The target is a MOSC domain-containing protein from Planctomycetota.

Target sequence: MQVIDLAVRPSKGATPERVLELSCDPEAGVIGDHGSSRRRQITLLSTEQWQCACEQVGHEVAWTTRRANLLVSGGTFGPEHDGRKLRIGTVEILIHGELVPCQQMEDQQPGLLQSLQPDWRGGLHGEIITAGTIRPGDDLEAID

Starting minibinder: NEKEEIERRSKIVVKAIVADLLANPGKSPARTFYDVATKADPELYAVFAVKLYLQFEEELAKQ

In silico complex, binder last:
Amino acid sequence: MQVIDLAVRPSKGATPERVLELSCDPEAGVIGDHGSSRRRQITLLSTEQWQCACEQVGHEVAWTTRRANLLVSGGTFGPEHDGRKLRIGTVEILIHGELVPCQQMEDQQPGLLQSLQPDWRGGLHGEIITAGTIRPGDDLEAID
Amino acid sequence: NEKEEIERRSKIVVKAIVADLLANPGKSPARTFYDVATKADPELYAVFAVKLYLQFEEELAKQ
């Protein structure tokens, strides 16, 4: 799997902004990102699963509409990732589960909430265990 | 029409990415995609990044 793109939410309710690099810290979470919690510091979206959702809706929707931090290609996310550690460079992430989609997705695009329900298409959320910086092109792998 | 124009722009961007990757062997495909696509057609990229990436992978496989 490889990181394709990166985004942060700079303030409450703000449209996500794409960034050139993602600074990750176990205490602060993703630097410049709004609305994180202890168990949801960083969020991941699969390119393949996002495309499946868009195809079901019948429209191409910008991936930043999902409000995730990391766009990743070369695989899919599912229940097998729950409780696992992922590594991107020096950054280690403990996965706490599915990033469950909510009504905000339907408000952005009719049909999007429904299309994100199957197969953990909404993505993953997790906790930053080890600090570092993530950039487009970095490899992502499971380490436990 | 709009769909045809999007497809035309997508082909141009994908060709540029593949050309850059072939000229710079050893560079990450995902990094090359990001560097080229975000500059070549930023407005297309903003909406179609996912579709463009999958089209890029498909085109690269034809090498």
């Amino acid at each position: 799997m490889q990181v394709i793109d990166l985004a942060v939410r700079p303030s409450k309710g703000a449209t996500p902004e794409r960034v050139l690099e993602l600074s990750c810290d176990p205490e602060a979470g993703v630097i410049g990102d709004h609305g994180s919690s202890r168990r949801r510091q960083i969020t991941l979206l699969s390119t393949e699963q996002w495309q499946c959702a868009c195809e079901q809706v019948g429209h191409e929707v910008a991936w930043t509409t999902r409000r995730a931090n990391l766009l990743v290609s070369g695989g899919t996310f599912g229940p097998e990732h729950d409780g696992r550690k992922l590594r991107i460079g020096t950054v280690e992430i403990l996965i706490h589960g599915e990033l469950v989609p909510c009504q905000q997705m339907e408000d952005q695009q009719p049909g999007l909430l429904q299309s994100l329900q199957p197969d953990w298409r909404g993505g993953l959320h997790g906790e930053i265990i080890t600090a570092g910086t993530i950039r487009p092109g970095d490899d992502l792998e499971a380490i436990d | 029409n709009e769909k045809e124009e999007i497809e035309r722009r997508s082909k141009i961007v994908v060709k540029a990415i593949v050309a850059d990757l072939l000229a710079n062997p050893g560079k990450s495909p995902a990094r090359t995609f990001y560097d080229v696509a975000t500059k070549a057609d930023p407005e297309l990229y903003a909406v179609f990044a996912v579709k463009l990436y999958l089209q890029f992978e498909e085109e690269l496989a034809k090498q």

All structures and binding effects described here are inferred by computation, and none has been observed experimentally.

## Step 1: Arg31→Gln

Arg31→Gln, in the binder's second helix, ranks lower than the starting design. The arginine rests against Pro136 in a target loop, whereas the glutamine only grazes that proline and the neighbouring Gly137. Glutamine is both shorter and uncharged, so the predicted loss could reflect the missing positive charge as well as the thinner contact. The starting design remains the running best.

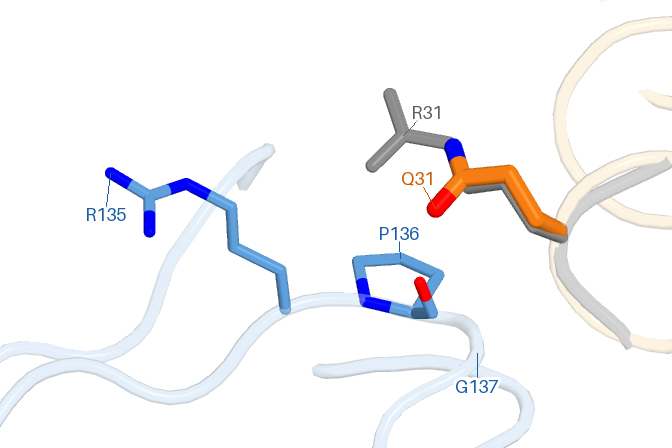
Arg31→Gln beside target Arg135, Pro136 and Gly137, with the old side chain in gray, the new one in orange and target residues in blue. Each close-up shows one of several predicted models, with close polar atoms joined by dashes; the description keeps to bonds found in a majority of the models.

## Step 2: Arg31→Lys

At the same binder position, Arg31→Lys ranks level with the running best. Like glutamine, lysine makes only glancing contact with target Pro136 and Gly137, so the contacts do not explain why the two fare differently. Lysine does keep the positive charge, which suggests that charge matters more here than a close fit against the proline. Arg31 stays.

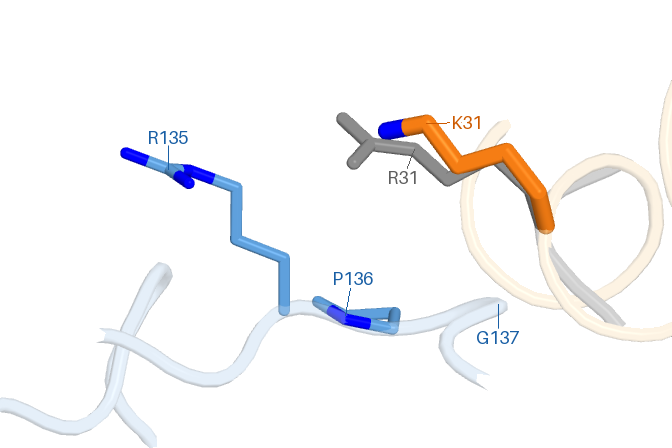
Arg31→Lys with target Arg135, Pro136 and Gly137.

## Step 3: Ile12→Ala + Ala16→Lys

Ile12→Ala + Ala16→Lys gives a predicted gain. Both positions lie in the binder's first helix, and neither touches the target consistently before or after, so contacts offer no explanation. Alanine favors helices and lysine adds a charged, soluble side chain, which may benefit the binder's own fold. The effect cannot be assigned to either mutation, and both enter the running best.

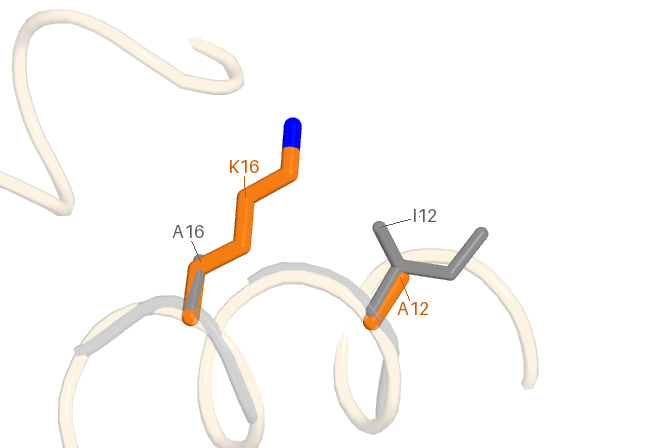
Ile12→Ala + Ala16→Lys, with no target residue near enough to be drawn.

## Step 4: Ala46→Glu

Ala46→Glu, in the binder's third helix, is expected to help. The small alanine does little more than brush target Ala62. Glutamate reaches farther and forms a salt bridge with Arg18, a target loop residue that binder Tyr45 already leans on. Pairing opposite charges is a plausible source of the gain, although a larger, more polar side chain could also help in other ways. Glu46 is carried forward.

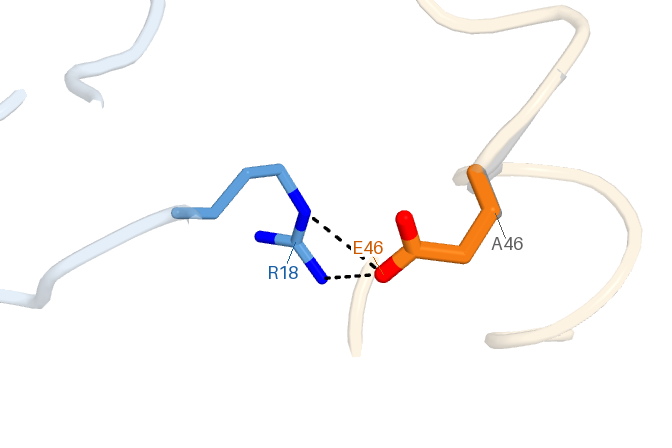
Ala46→Glu with target Arg18.

## Step 5: Arg31→Phe + Phe33→Ser + Phe48→Tyr

Arg31→Phe + Phe33→Ser + Phe48→Tyr ranks far lower. In the running best, binder Arg31 skims the target's Arg135–Gly137 stretch, Phe33 covers target Ile4, and Phe48 lies against target Glu60. The variant cannot be placed on the target with confidence, so its new contacts are unknown. Replacing the ring over Ile4 with a small polar serine is a reasonable suspect, as is losing the charge at position 31, but this step cannot separate the mutations. None is kept.

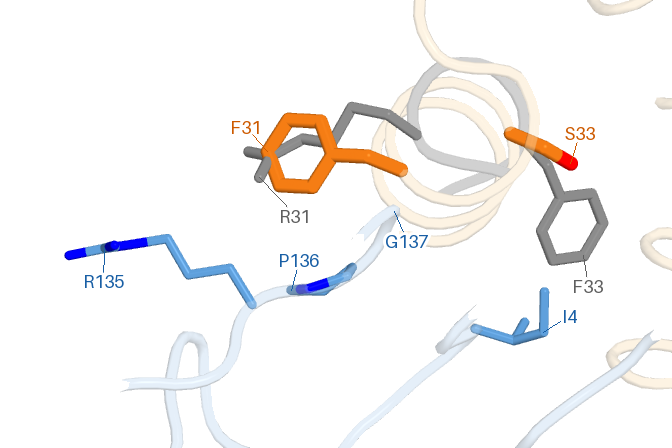
Arg31→Phe + Phe33→Ser, with the variant overlaid on the earlier design's pose, near target Ile4, Arg135, Pro136 and Gly137.

## Step 6: Lys51→Met

Lys51→Met, in the binder's third helix, is predicted to be harmless, with no gain either. Lysine lies against target Glu60, and methionine does the same. Although the lysine is next to an acidic residue, its charge appears dispensable, and a long, flexible side chain seems enough to maintain the contact. The running best keeps Lys51.

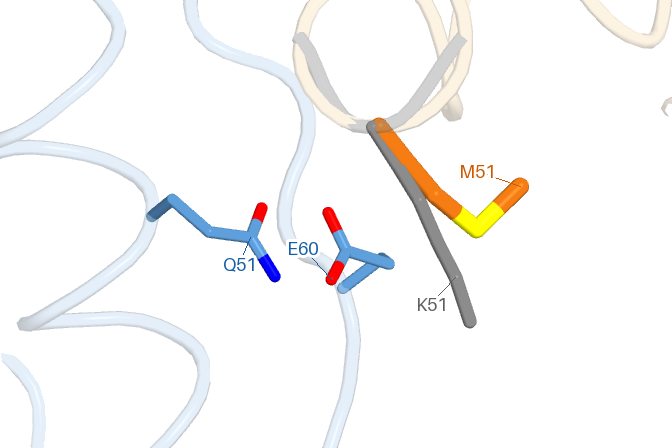
Lys51→Met with target Gln51 and Glu60.

## Step 7: Tyr34→Ile

Tyr34→Ile leaves the ranking essentially unchanged. From the binder's second helix, both side chains contact target Asp5 and Pro136, so nonpolar bulk can apparently serve here without a ring or hydroxyl. Elsewhere, binder Ala30 loses its contact with target Gln2, binder Tyr45 no longer rests on target Asp5, and the salt bridge from binder Glu46 to target Arg18 disappears. Those losses carry no clear net cost. Tyr34 is retained.

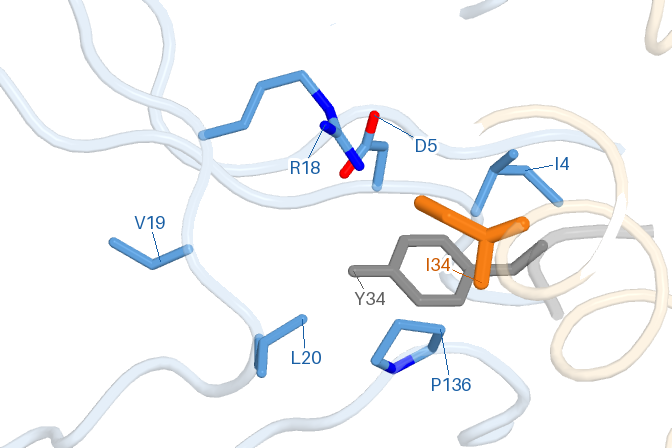
Tyr34→Ile among target Ile4, Asp5, Arg18, Val19, Leu20 and Pro136.

## Step 8: Ala30→Arg + Arg31→Lys + Tyr45→His

A large predicted loss follows Ala30→Arg + Arg31→Lys + Tyr45→His. Beforehand, binder Ala30 sits against target Gln2 and Arg31 is in light contact around target Pro136. Binder Tyr45 hydrogen-bonds to target Asp5 while lying against both it and Arg18. The variant has no reliable modelled placement.

Lys31 alone was tolerated in the starting design, which points toward the other mutations. Arginine may be too large for the space alanine occupies, and histidine may be too short to reproduce tyrosine's hydrogen bond. The running best is unchanged.

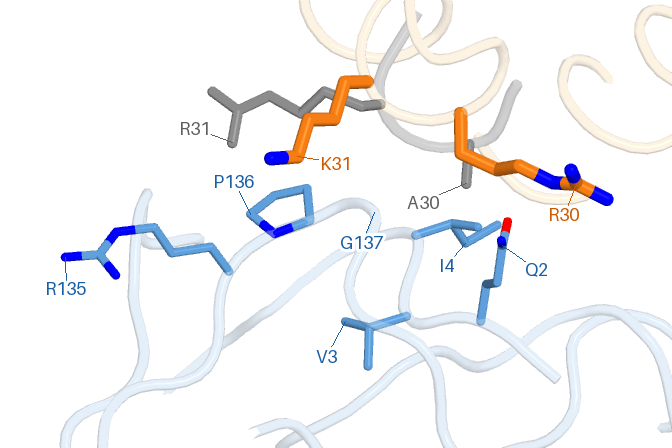
Ala30→Arg + Arg31→Lys near target Gln2, Val3, Ile4, Arg135, Pro136 and Gly137.

## Step 9: Ile17→Val + Phe48→Tyr + Glu57→Arg

Ile17→Val + Phe48→Tyr + Glu57→Arg ranks higher. Binder position 17, in the first helix, has no lasting contact with the target in either form. In the third helix, Tyr48 lies against target Glu60 as phenylalanine did. Binder Glu57 sat close to the like-charged target Glu48, and arginine removes that pairing without forming a stable contact of its own.

Relief of charge repulsion is the most visible explanation, though no mutation is isolated. Tyrosine's presence here also makes it an unlikely sole cause of the loss in step 5. All three join the running best.

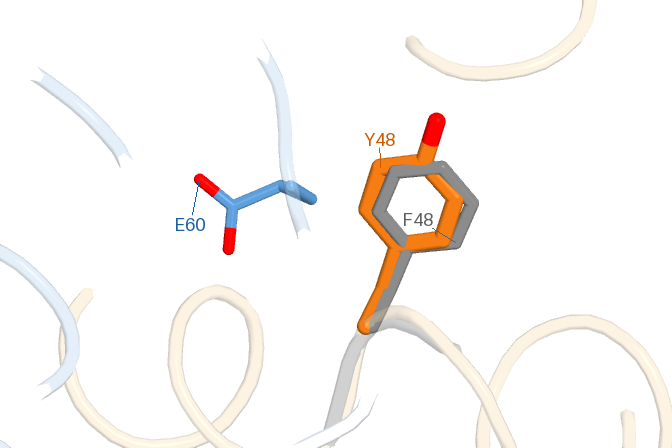
Phe48→Tyr with target Glu60.

## Step 10: Glu46→His

Glu46→His makes no appreciable difference to the ranking. Histidine gives up the salt bridge with target Arg18 and only grazes target Ala62 and Thr64, while binder Val50 loses contact with target Trp63. This tempers the reading of step 4. The salt bridge is evidently not required, and glutamate's advantage over alanine may come partly from size or polarity, which histidine also offers. Glu46 stays.

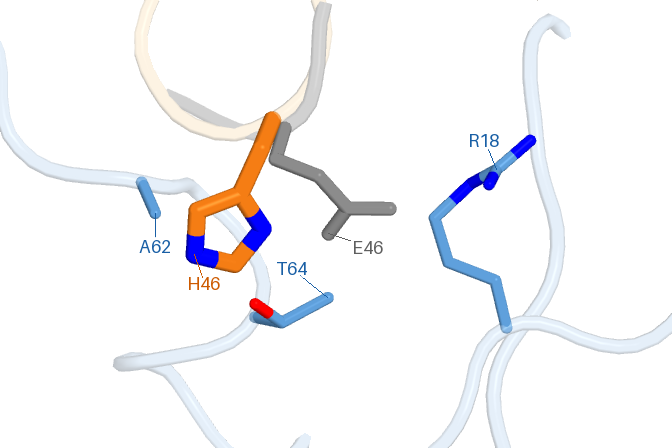
Glu46→His with target Arg18, Ala62 and Thr64.

## Step 11: Arg31→Glu + Tyr45→Gln + Glu46→Asp

Arg31→Glu + Tyr45→Gln + Glu46→Asp is expected to hurt badly. In the current running best, binder Arg31 donates a hydrogen bond to the backbone of target Pro136. Glutamate cannot do this and makes only slight contact with Pro136 and Gly137. Binder Gln45 still reaches target Arg18 but loses tyrosine's hydrogen bond and packing with Asp5. Binder Asp46 preserves the salt bridge to Arg18.

The wider interface shifts too. Binder Ala30 gains contact with target Ile4, and binder Tyr34 touches target Leu20 and hydrogen-bonds to the Val19 backbone. Meanwhile, binder Phe33, Val47 and Val50 lose target Ile4, Glu60 and Trp63, respectively. Positions 31 and 45 are the likelier sources of harm, and the variant is dropped.

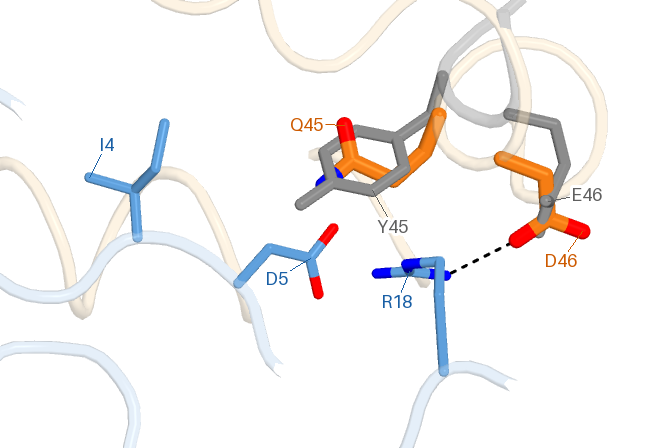
Tyr45→Gln + Glu46→Asp with target Ile4, Asp5 and Arg18.

## Step 12: Tyr34→Trp

With Tyr34→Trp, the design ranks about where it did. Tryptophan keeps the contacts with target Asp5 and Pro136, adds a hydrogen bond to Asp5 and extends to Leu20. However, binder Arg31 trades its hydrogen bond to the Pro136 backbone for simple packing, and binder Glu46 loses its salt bridge. These changes may cancel out. Taken with isoleucine, the result suggests that position 34 accepts quite different bulky side chains. Tyr34 remains.

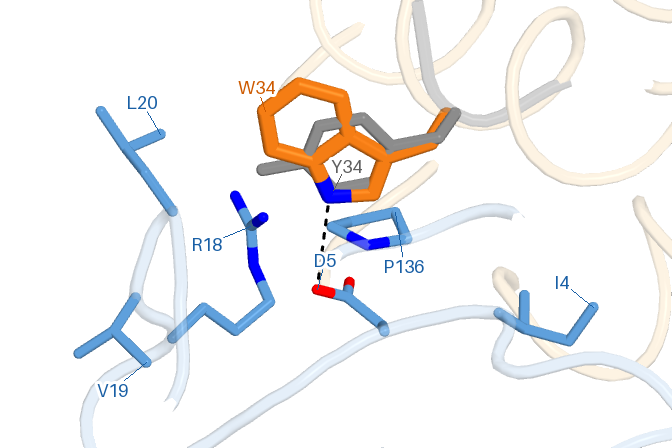
Tyr34→Trp among target Ile4, Asp5, Arg18, Val19, Leu20 and Pro136.

## Step 13: Arg31→His + Phe33→Ala

Arg31→His + Phe33→Ala, both in the binder's second helix, ranks much lower. Histidine loses the hydrogen bond to the target Pro136 backbone and only brushes Pro136 and Gly137. Alanine falls short of target Ile4. Binder Tyr34 picks up target Leu20, but binder Val47 and Val50 lose target Glu60 and Trp63. As in step 5, the charge at position 31 and the ring at position 33 go together, so their shares of the loss cannot be told apart. Neither mutation is kept.

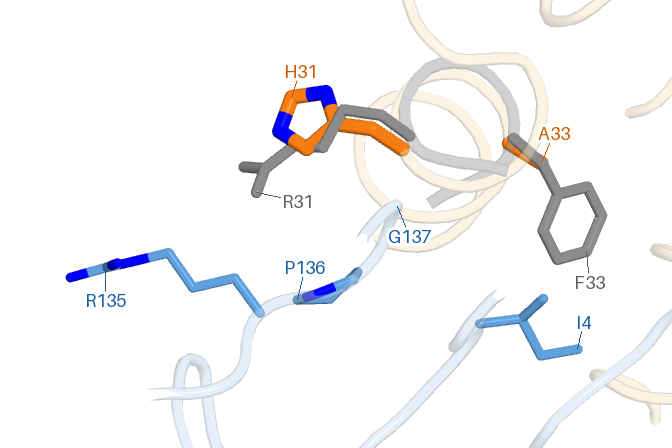
Arg31→His + Phe33→Ala with target Ile4, Arg135, Pro136 and Gly137.

## Step 14: Phe33→Ile

Phe33→Ile on its own is predicted to be very harmful. Although isoleucine is hydrophobic, it fails to keep phenylalanine's contact with Ile4 on the target strand. Binder Arg31 also goes from hydrogen bonding to merely resting on target Pro136, and binder Val47 and Val50 again lose target Glu60 and Trp63.

This isolates position 33. The reach and flat face of the ring seem to matter beyond hydrophobicity, perhaps also by supporting the binder's own fold. The same inference fits the serine and alanine variants. Phe33 stays.

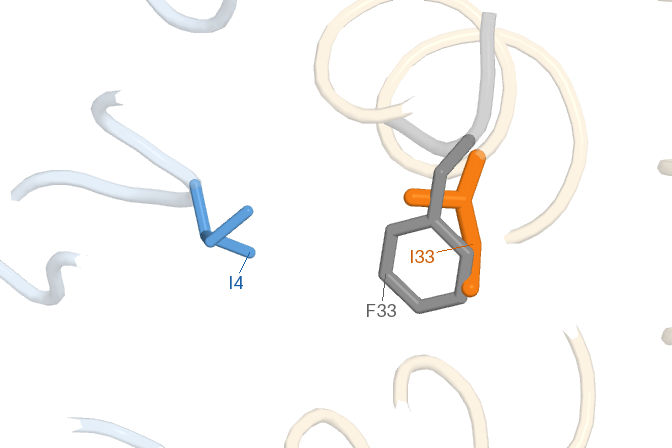
Phe33→Ile with target Ile4.

## Step 15: Asp20→Glu + Leu54→Phe + Gln55→Leu

Asp20→Glu + Leu54→Phe + Gln55→Leu is predicted to be neutral. Binder positions 20 and 55, in the first and third helices, make no persistent target contact before or after. Binder Phe54 covers the same helical patch as leucine, formed by target Thr47, Glu48 and Gln51, so the extra bulk brings no apparent benefit.

Binder Arg31 gains packing against target Pro136, while binder Val47 and Val50 lose target Glu60 and Trp63. Since these valine contacts can vanish without a drop in rank, they probably do not explain the earlier large losses. The running best stands.

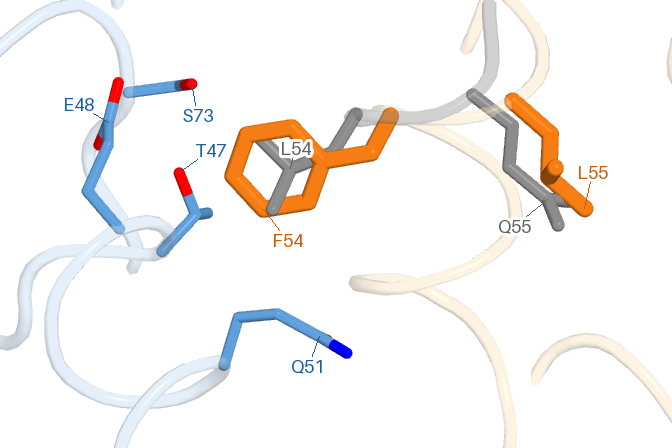
Leu54→Phe + Gln55→Leu with target Thr47, Glu48, Gln51 and Ser73.

## Step 16: Tyr53→Phe

Tyr53→Phe, in the binder's third helix, ranks on a par with the running best. Either ring lies against target Ile4 and Ser73, which suggests that the hydroxyl contributes little. Binder Arg57 now forms a salt bridge with target Glu48 and a hydrogen bond to target Ser73, yet these additions bring no predicted gain. Tyr53 is retained.

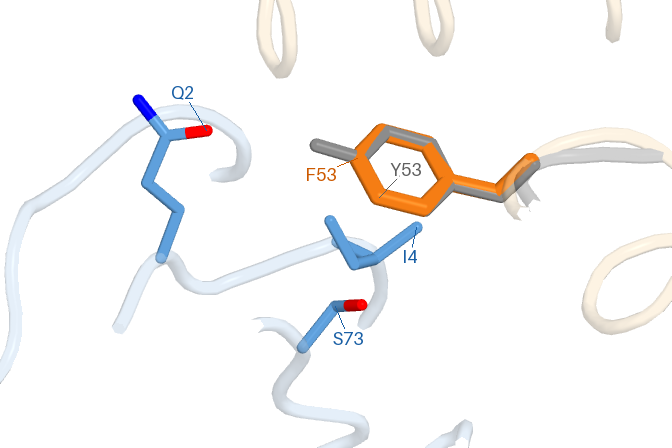
Tyr53→Phe with target Gln2, Ile4 and Ser73.

## Step 17: Ser28→Ala

Ser28→Ala, in the loop before the binder's second helix, is expected neither to help nor to hurt. Serine hydrogen-bonds to target Gln2, whereas alanine has no hydroxyl and only skims Gln2 and Gly137. That bond seems to be worth little, perhaps because water can satisfy the same groups. Ser28 stays.

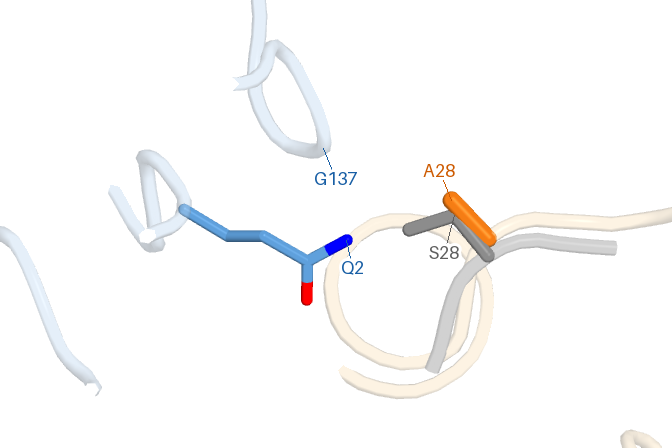
Ser28→Ala with target Gln2 and Gly137.

## The resulting design

The overall best is the design from step 9, carrying Ile12→Ala + Ala16→Lys + Ile17→Val + Ala46→Glu + Phe48→Tyr + Glu57→Arg. It ranks far higher than the starting design, and its interface is predicted with confidence.

Final minibinder: NEKEEIERRSKAVVKKVVADLLANPGKSPARTFYDVATKADPELYEVYAVKLYLQFREELAKQ

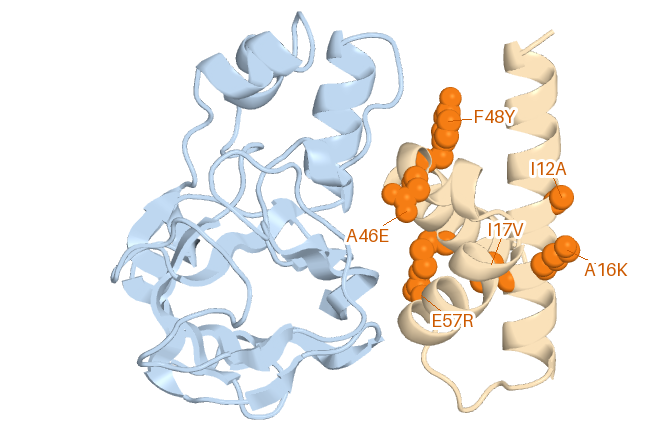
The final complex, with the target in pale blue, the binder in pale orange and side chains that differ from the start as orange spheres.

## What the predictions favor

The predictions favor a binder that covers target Ile4 with aromatic rings. Binder Phe33 is the clearest requirement, and position 53 accepts tyrosine or phenylalanine. Position 31 does best with a positive side chain near target Pro136. Tyr45, spanning target Asp5 and Arg18, and the small Ala30 are worth preserving, although both were changed only in combinations. Binder Val50, against target Thr47, Trp50, Gln51, Trp63 and Leu71, looks central but was never varied.

Other binder positions allow more choice. Position 34 takes tyrosine, isoleucine or tryptophan, and position 54 takes leucine or phenylalanine. Facing target Glu60, an aromatic residue at 48 and lysine or methionine at 51 all serve. At 46, glutamate is favored over alanine, with histidine comparable. The first-helix mutations are worth carrying along, though their role is unexplained.

The predictions argue against replacing Phe33 with a smaller side chain, removing the positive charge at 31 and, more tentatively, placing an acid at 57 beside target Glu48. An added hydrogen bond or salt bridge is not by itself enough for a predicted gain.